# Recognition of the ChsH2 C-terminal OB-fold domain by a helical minibinder

The target is the ChsH2 C-terminal OB-fold domain-containing protein from Vineibacter terrae, and the chain used may be one domain of it: MSAPAIDLVDQIWPGLMGADAAGAYLVGGRCASCGAVSLGLRDVCARCWSSGGMEAVPIGRTGRLYSATLVHQVPEGFDAPFLAGYVDLPEGLRAFAHIGLGAARPAIGGDVVLQVAPIRKGKDGRMLSGPLYVAAGATSSGPQPEGDAP
The binder is an 83-residue minibinder, which starts as: GYEDFTEEELEEFEKFLDFAIGFLKDFKENNPKAVFTKEDIYNDLWFLLSLYADGEQFEILKRALDVLGDEAAEIILEALKNQ

In silico complex, binder last:
């Protein structure tokens, strides 16, 4: 019997996240032609542009924060501002993702861990879940707007 | 190519690309050492699409990104160089 699964319905990108005994992971696509890894299963490889050869692989359980910024200009369904940035993943991908705020906020260059969190409200009013990277060892809630804007 | 899409779908894709350009320009201004490759920008577009759209709109724009993403990433790369 496998470990209990994390409830991952209503994702910002259907099938973007999964879970197993080691916890939450992102579903990545590995290109059979060139070996490049991308975020999410896609039809077309971002490196070599071949199609039809992407294989699902778990990625991004941990990483290192490369850069982050507060985002003030937001689409409908978001509470502004939110923190987003690049995370360097051990699988060789630099992934753009939501970054934790408050006590969960990592330092630039610091180690981060993937969580499942509410990210935005969909058009039907349900909260959509997605990836959130938080400082390693931190406990966090979902992304939240900062009190002060830059 | 472009002939696979209605005029309305292309207008929506263009609005998405305008959002993405603005987003990435702001990001670059706050992170001046960030380097953007075409591969980076194409990957970023998939993240930004998941923030921008859901439901039927997501599927329409996803299809546009699959077909036009190479050209879109090139356009955005050039836009980020011209400040």
């Amino acid at each position: 019997m496998s470990a209990p699964a994390i409830d991952l319905v209503d994702q910002i990108w259907p099938g973007l996240m999964g879970a197993d005994a080691a916890g939450a992971y992102l579903v990545g696509g590995r290109c059979a032609s060139c070996g490049a890894v991308s975020l999410g299963l896609r039809d077309v490889c971002a490196r070599c542009w071949s199609s039809g050869g992407m294989e699902a692989v778990p990625i991004g359980r941990t990483g290192r924060l490369y850069s982050a910024t507060l985002v003030h200009q937001v689409p409908e369904g978001f509470d502004a501002p939110f923190l987003a940035g690049y995370v360097d993943l051990p699988e060789g991908l630099r992934a753009f993702a939501h970054i934790g705020l408050g006590a969960a906020r990592p330092a630039i260059g610091g180690d981060v861990v993937l969580q499942v969190a509410p990210i935005r409200k969909g058009k039907d009013g349900r909260m959509l879940s997605g990836p959130l990277y938080v400082a390693a060892g931190a406990t966090s809630s979902g992304p939240q707007p900062e009190g002060d804007a830059p | 190519g472009y002939e696979d899409f209605t005029e309305e779908e292309l207008e929506e894709f263009e609005k998405f690309l305008d959002f993405a350009i603005g987003f990435l320009k702001d990001f670059k201004e706050n992170n001046p050492k960030a380097v953007f490759t075409k591969e980076d920008i194409y990957n970023d577009l998939w993240f930004l699409l998941s923030l921008y759209a859901d439901g039927e709109q997501f599927e329409i724009l996803k299809r546009a990104l699959d077909v036009l993403g190479d050209e879109a990433a090139e356009i955005i790369l050039e836009a980020l160089k011209n400040q």

The site on the target combines strands and loops. V71, A84, F96 and A97 form a greasy patch on the strands, with the aromatic ring of Y86 close by. Around it, W13, P14, W49 and P75 offer flat surfaces on the loops, and R42, R47, R94, R120 and K123 supply positive charge. The starting binder covers this site with three helices and the loops between them. F19, F23 and F27 on helix 1 face the target, helix 2 contributes residues from E39 to L51, and helix 3 reaches the loops with F58 and D70.

The structures are computer models, and every shift in binding is a prediction, not a measurement. Whether any of these designs binds in reality is unknown. Each candidate below carries one or more swaps and is compared with the baseline, the best design so far.

1. The first candidate carries F19Y and L51M, and it ranks worse than the starting design, which remains the baseline. On helix 1, Y19 rests against the target's P75 just as F19 does. On helix 2, M51 keeps L51's contact with the target's F78 and its backbone hydrogen bond to R120, and adds F82 and F96. Neither swapped position explains the drop. The one visible loss is elsewhere, where the binder's Q57 gives up a hydrogen bond to K123.

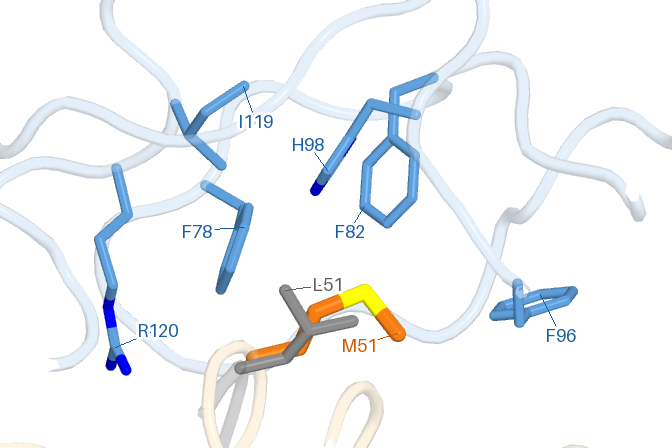
Close-up of L51M, with the old binder side chain in gray, the new one in orange and target residues, including F78, F82 and F96, in blue. Each close-up shows one of several predicted models, with close polar atoms joined by dashes; the text goes by what most predictions agree on, which may be fewer bonds.

2. F27G and D54E come next, and the modelled interaction gets weaker, so neither is kept. F27, on helix 1, lies against the target's T69, G85, Y86 and F96; G27 has no side chain to put there and holds no lasting contact. D54, in the loop after helix 2, pairs its charge with R120 and hydrogen-bonds to the backbone of K123, while E54 keeps only a contact with K123. The binder also shifts as a whole. Losing the aromatic ring probably hurts, but the two swaps cannot be separated.

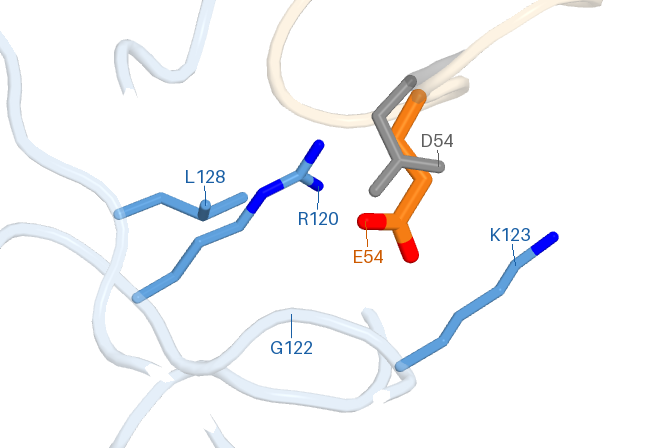
Close-up of D54E beside the target's R120, G122, K123 and L128.

3. With K33R and F47H, the candidate is predicted to bind more weakly, and the baseline stands. Position 33, in the loop before helix 2, only grazes the target's Y66 with either side chain. F47, on helix 2, covers F96 and A97; H47 hydrogen-bonds to the backbone of F96 but leaves A97. A more polar ring is likely a poorer match for this greasy patch.

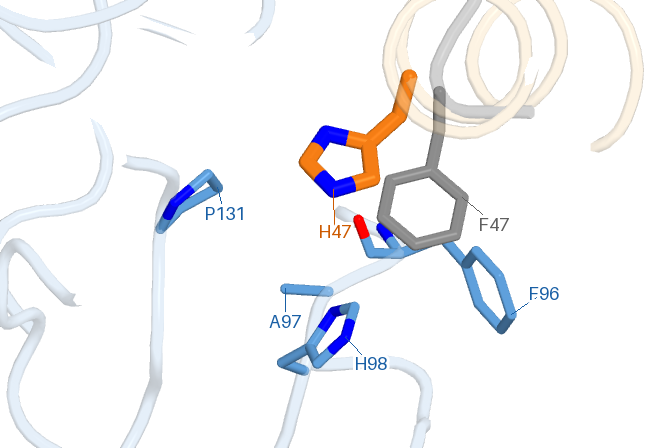
Close-up of F47H beside the target's F96, A97, H98 and P131.

4. This candidate combines E39Q with N43L, both on helix 2, and computed binding goes down; the baseline is unchanged. E39 forms a salt bridge with the target's R47 and touches A46, whereas Q39 merely brushes V37 and L93. N43 gives up its hydrogen bond to R42 when L43 settles on L39 instead. D54 gains a salt bridge with K123, yet L51's backbone loses its hydrogen bond to R120. A neutral Q cannot pair with R47's charge, which may be part of the cost.

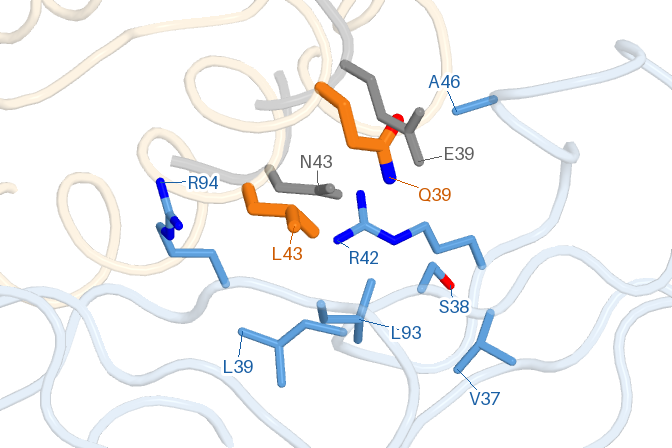
Close-up of N43L and E39Q among target residues including L39, R42, A46 and L93.

5. Two helix 1 swaps, F19M and F23W, give a candidate that ranks worse, and the baseline holds. M19 loses F19's contact with the target's P75. W23 touches V71 and F96 exactly as F23 does, so its own contacts do not account for the result. Losses appear farther off: S50's backbone hydrogen bond to R120, and the hydrogen bonds from D54 and Q57 to K123.

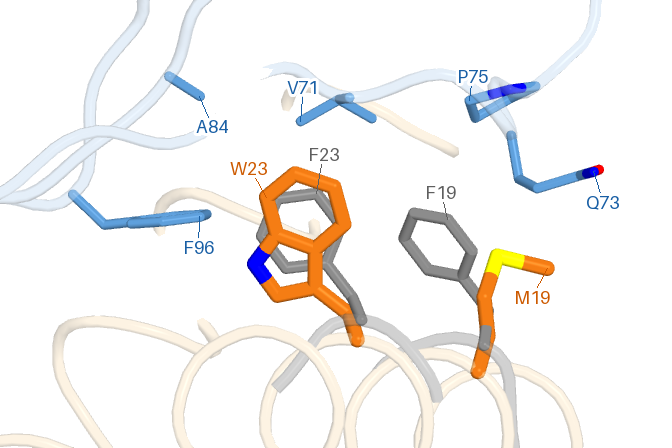
Close-up of F23W and F19M beside target residues including V71, P75 and F96.

6. Here D44S on helix 2 joins F58Y and G69S on helix 3, and the candidate is predicted to bind more tightly; all three swaps carry forward into a new baseline. D44 hydrogen-bonds to the target's Y86 and touches it. S44 drops that bond but keeps the contact and adds F96. Y58 stays on W13 while leaving P14, and S69 makes no lasting contact. In the loop before helix 2, N31 now meets S67 and hydrogen-bonds to the backbone of A68, and V35's backbone bonds to Y66. E39's salt bridge with R47 is lost. A small, uncharged S may sit more easily beside F96 than D does, though the credit cannot be divided among the three.

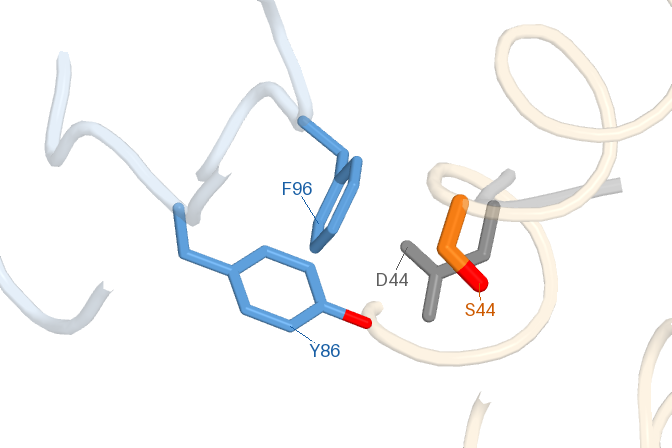
Close-up of D44S beside the target's Y86 and F96.

7. F27L and D40Y together make the modelled interaction much weaker, and the baseline stays. F27 now spans the target's S67, A68, T69, G85, Y86 and F96; L27 reaches only T69 and F96. D40, on helix 2, forms a salt bridge with R94 that Y40 cannot, although Y40 still lies against Y86 and R94 and keeps the backbone hydrogen bond to Y86. Lost aromatic cover and lost charge pairing both fit the large drop.

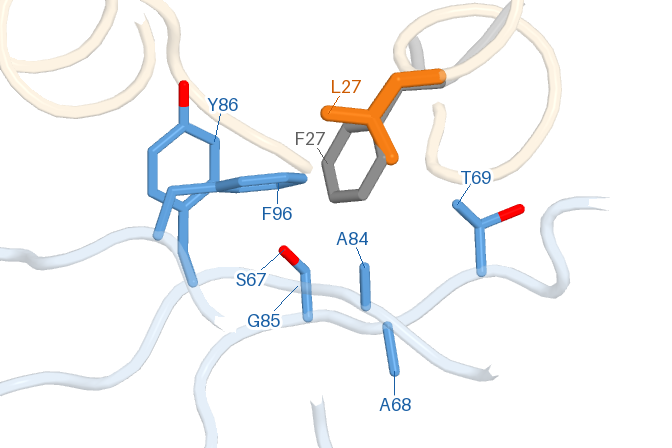
Close-up of F27L among target residues including T69, G85, Y86 and F96.

8. The swaps are F23M, D40S and D54Y, and the candidate ranks worse; none is retained. M23 only skims the target's V71 and leaves F96. S40 keeps D40's contact and backbone hydrogen bond with Y86 but not the salt bridge with R94. Y54 touches R120 and K123, yet D54's salt bridge with K123 is gone. Replacing two acids that face basic residues probably contributes, in a share that cannot be isolated.

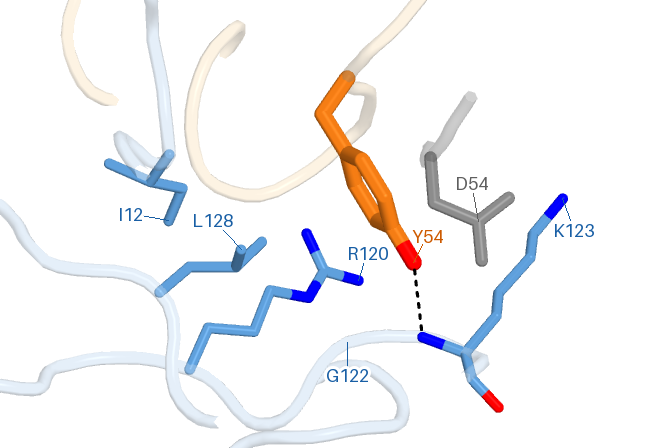
Close-up of D54Y beside target residues including R120, G122 and K123.

9. Helix 3 receives both swaps here, D66E and D70K, and computed binding goes up, so both join the baseline. E66 just grazes the target's V44, where D66 has no lasting contact. K70 lies against W49, which D70 does not reach in this baseline. Nearby on helix 2, K38 also meets W49, and E39 regains contact with A46 and R47, while N43 loses a hydrogen bond to the backbone of R94. The longer K side chain plausibly helps cover W49, but the effect of each swap remains unseparated.

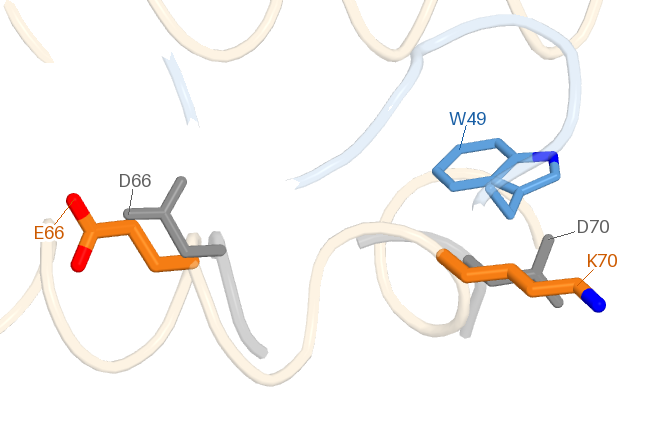
Close-up of D70K and D66E beside the target's W49.

10. Against the new baseline, D40F, Y52V and S69I produce a candidate predicted to bind more weakly, and it is set aside. F40 touches the target's Y86 and F96 but abandons R94 and the salt bridge there. V52, on helix 2, rests on P75, which Y52 only brushes, and I69 lies on W49. These greasy contacts come as F27 loses S67 and A68. Leaving R94's charge unpaired is a likely part of the cost.

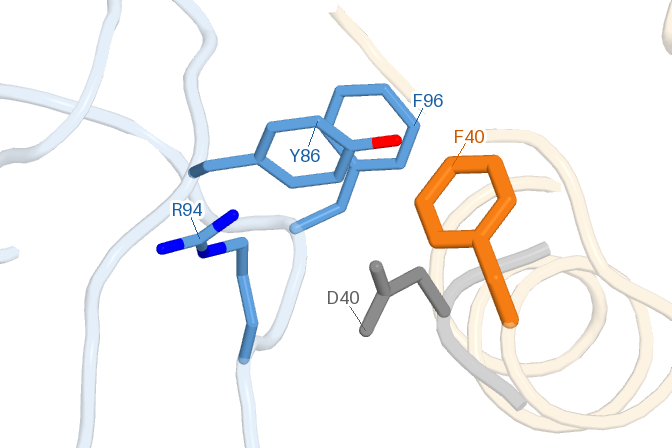
Close-up of D40F beside the target's Y86, R94 and F96.

11. F23Q and E66Y are tried together, and the modelled interaction gets weaker; the baseline does not move. Q23 hydrogen-bonds to the backbone of the target's Q73 but leaves V71 and F96. Y66 gains R42 and D43, with a hydrogen bond to the backbone of D43. That new contact on helix 3 does not rescue the candidate. A polar Q is probably ill suited to the greasy surface F23 covers.

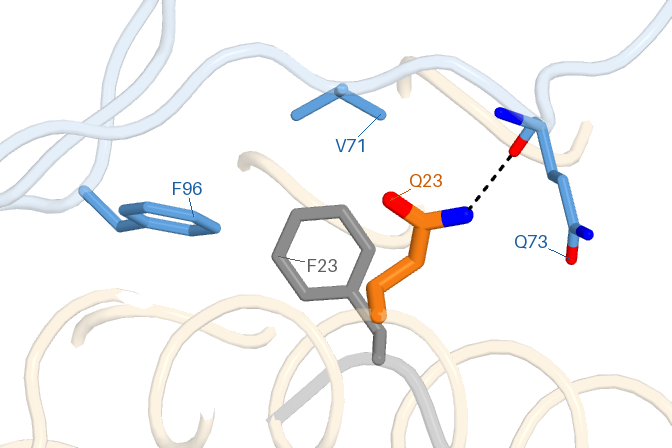
Close-up of F23Q beside the target's V71, Q73 and F96.

12. This candidate pairs W46G, on helix 2, with D54E, in the loop after it, and it ranks better; both swaps enter the baseline. W46 lies against the target's W13 and R42, whereas G46 only grazes them, and neighboring F47 leaves W13. E54 touches G122 and K123 and hydrogen-bonds to the backbone of K123, though D54's salt bridge with K123 is no longer seen. The contacts do not show why giving up a large aromatic should help. D54E also appeared in the losing candidate with F27G, so its effect seems to depend on its company.

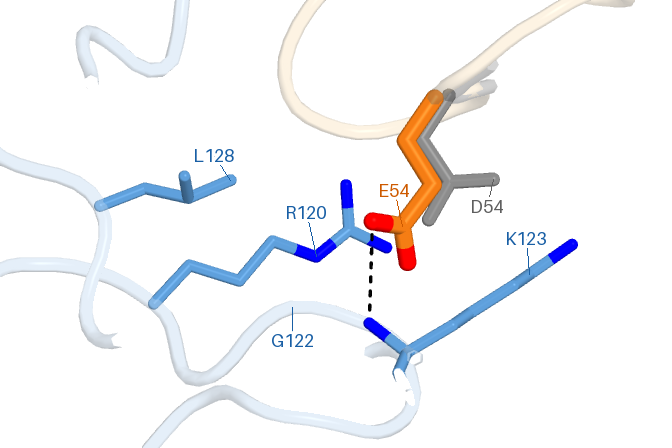
Close-up of D54E beside the target's R120, G122, K123 and L128.

13. N43E and S44D, side by side on helix 2, send computed binding down sharply, and the baseline remains. E43 keeps N43's hydrogen bond to the backbone of the target's L39 and adds a salt bridge with R42. D44 regains a hydrogen bond to Y86 while still touching Y86 and F96. Locally, then, nothing looks worse. The losses lie in the loop before helix 2, where N31 and V35 drop their hydrogen bonds to A68 and Y66, and A34 leaves Y66. Extra negative charge near F96 may be unfavorable, but the contacts do not prove it.

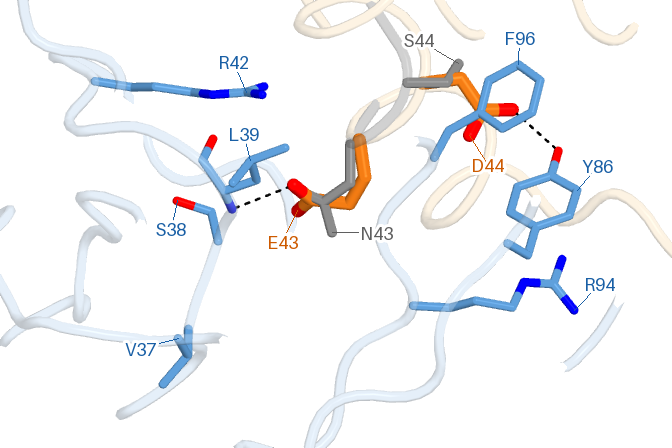
Close-up of N43E and S44D among target residues including L39, R42, Y86 and F96.

14. E39R, A53N and E54Q make up the next candidate, which is predicted to bind more weakly and is not adopted. R39 hydrogen-bonds to the backbones of the target's V37 and G92 but leaves A46 and loses E39's salt bridge with R47. N53 skims R120 much as A53 does. Q54 loses E54's hydrogen bond to the backbone of K123. Putting a positive R where an acid had paired with R47 is a probable handicap.

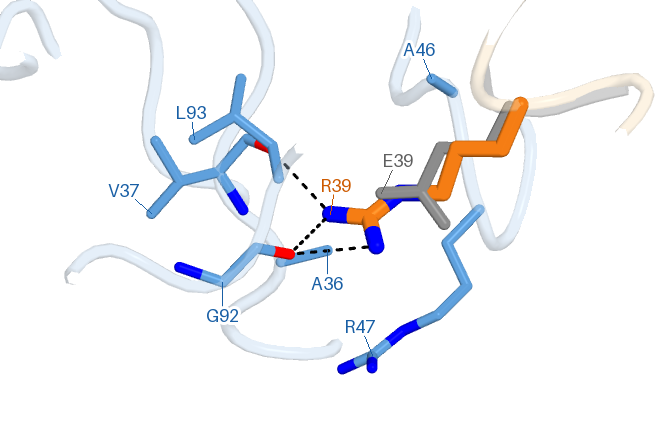
Close-up of E39R among target residues including V37, A46, R47 and G92.

15. With N43L and Y58L, the candidate ranks far worse, leaving the baseline as it was. L43 just brushes the target's R94 and loses N43's hydrogen bond to the backbone of L39. On helix 3, L58 moves from P14 to W13. K38 also leaves W49, and E39 leaves A46 and R47. A greasy L cannot replace N43's polar bond, which may explain some of the drop.

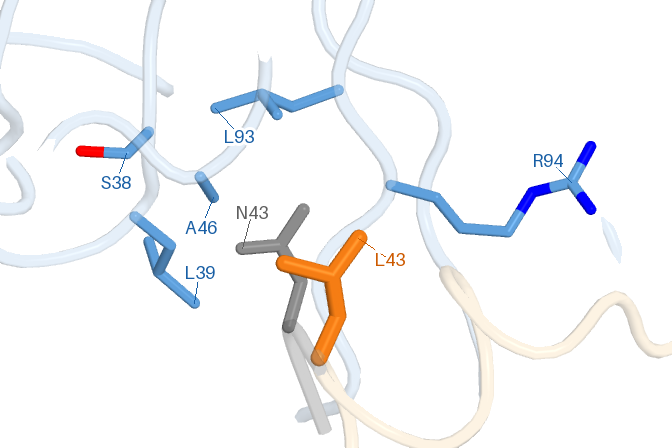
Close-up of N43L among target residues including S38, L39, L93 and R94.

16. F23K, F27M and Y42K are combined, and the modelled interaction weakens; the baseline is kept. K23 holds the target's V71 and hydrogen-bonds to Q73 but gives up F96. M27 retains most of F27's contacts, losing Y86. On helix 2, Y42 touches R42, A46 and W49 and hydrogen-bonds to the backbone of V44, while K42 has no lasting contact. Like charge between K42 and the target's R42 may discourage an approach.

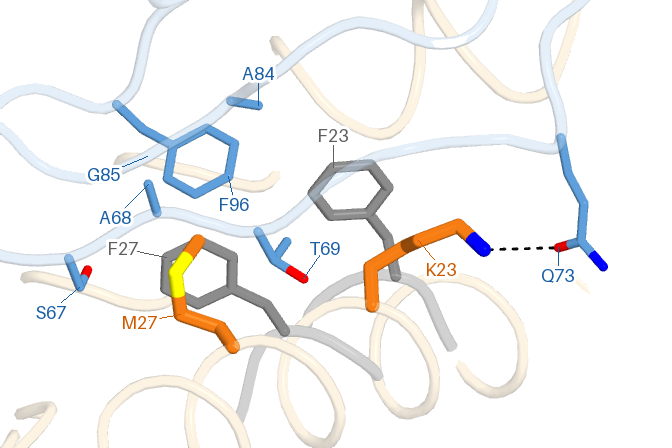
Close-up of F27M and F23K among target residues including T69, Q73, G85 and F96.

17. T6S and A34V yield a candidate that ranks about level with the baseline, which stays in place without them. Position 6, in the loop near the start of the chain, touches nothing steadily before or after. In the loop before helix 2, A34 rests on the target's Y66 and V34 on Y86 instead. Hydrogen bonds from N31 to A68 and from the backbones of V35 and D40 to Y66 and Y86 disappear, yet the prediction hardly moves, and the contacts do not say why.

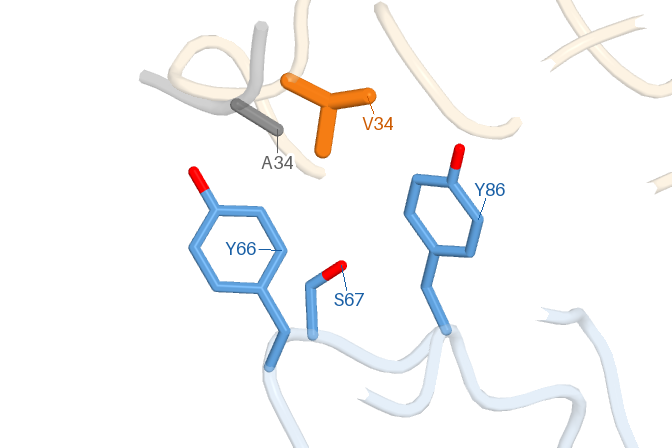
Close-up of A34V beside the target's Y66, S67 and Y86.

18. L51W, E54V and A73W are swapped in together, and computed binding goes down; the baseline stands. W51 spreads over the target's F78, F82, A84, F96 and H98, with a hydrogen bond to H98, but leaves P75. V54 touches R120 and K123 without E54's hydrogen bond to the backbone of K123. On helix 3, W73 meets W49 as A73 does, while K38 and E39 lose their contacts with W49, A46 and R47. An uncharged V probably suits the basic K123 less well than E, and the broad new contact of W51 does not make up the difference.

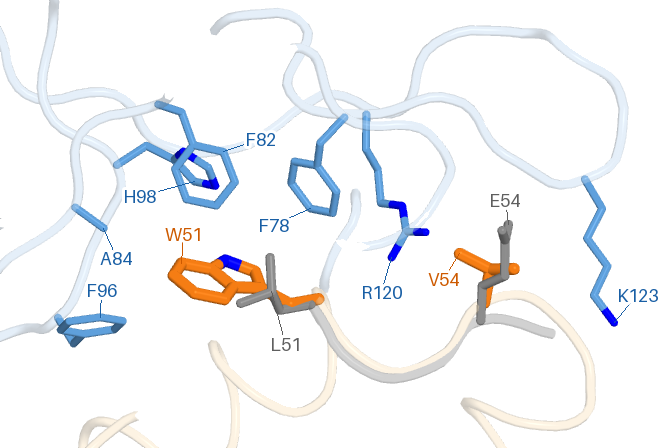
Close-up of L51W and E54V among target residues including F78, F96, H98 and K123.

The overall best is the baseline completed by candidate 12, with D44S, W46G, D54E, F58Y, D66E, G69S and D70K, and it ranks far better than the start in the predictions: GYEDFTEEELEEFEKFLDFAIGFLKDFKENNPKAVFTKEDIYNSLGFLLSLYAEGEQYEILKRALEVLSKEAAEIILEALKNQ

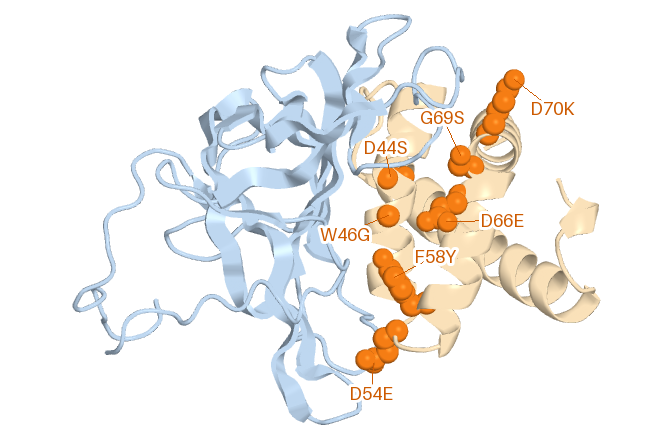
The whole final complex, with the target in pale blue, the binder in pale orange and the side chains that differ from the start as orange spheres.

What the predictions favor on this target is an aromatic core framed by well-placed charge. On helix 1, F23 and F27 cover V71, Y86 and F96. Every replacement tried at either position, whether smaller, polar or, at 23, larger, falls in a losing candidate, though always with other swaps. F47 on helix 2 serves the same patch, and the one polar ring tried there also loses.

Around that core, the favored side chains are acidic where the target is basic: E39 toward R47, D40 toward R94, and E54 at K123. Neutral replacements lose at all three positions, as does a positive one at 39, again in company. N43 favors a side chain that can hydrogen-bond to the backbone of L39, since L loses there twice; E43 keeps that bond and still loses, so the bond alone is not enough. Y42 is best left as an aromatic that can also hydrogen-bond.

Position 44 favors a small S over D, a preference seen in both directions but never in isolation. On helix 3, K70 is a reasonable partner for W49. The predictions advise against trading charge for grease beside R94 or K123, and against filling space for its own sake: W46 gives way to G in a better candidate, and the larger W51 appears in a worse one. Counting contacts is a poor guide here, because several candidates gain them and still rank lower.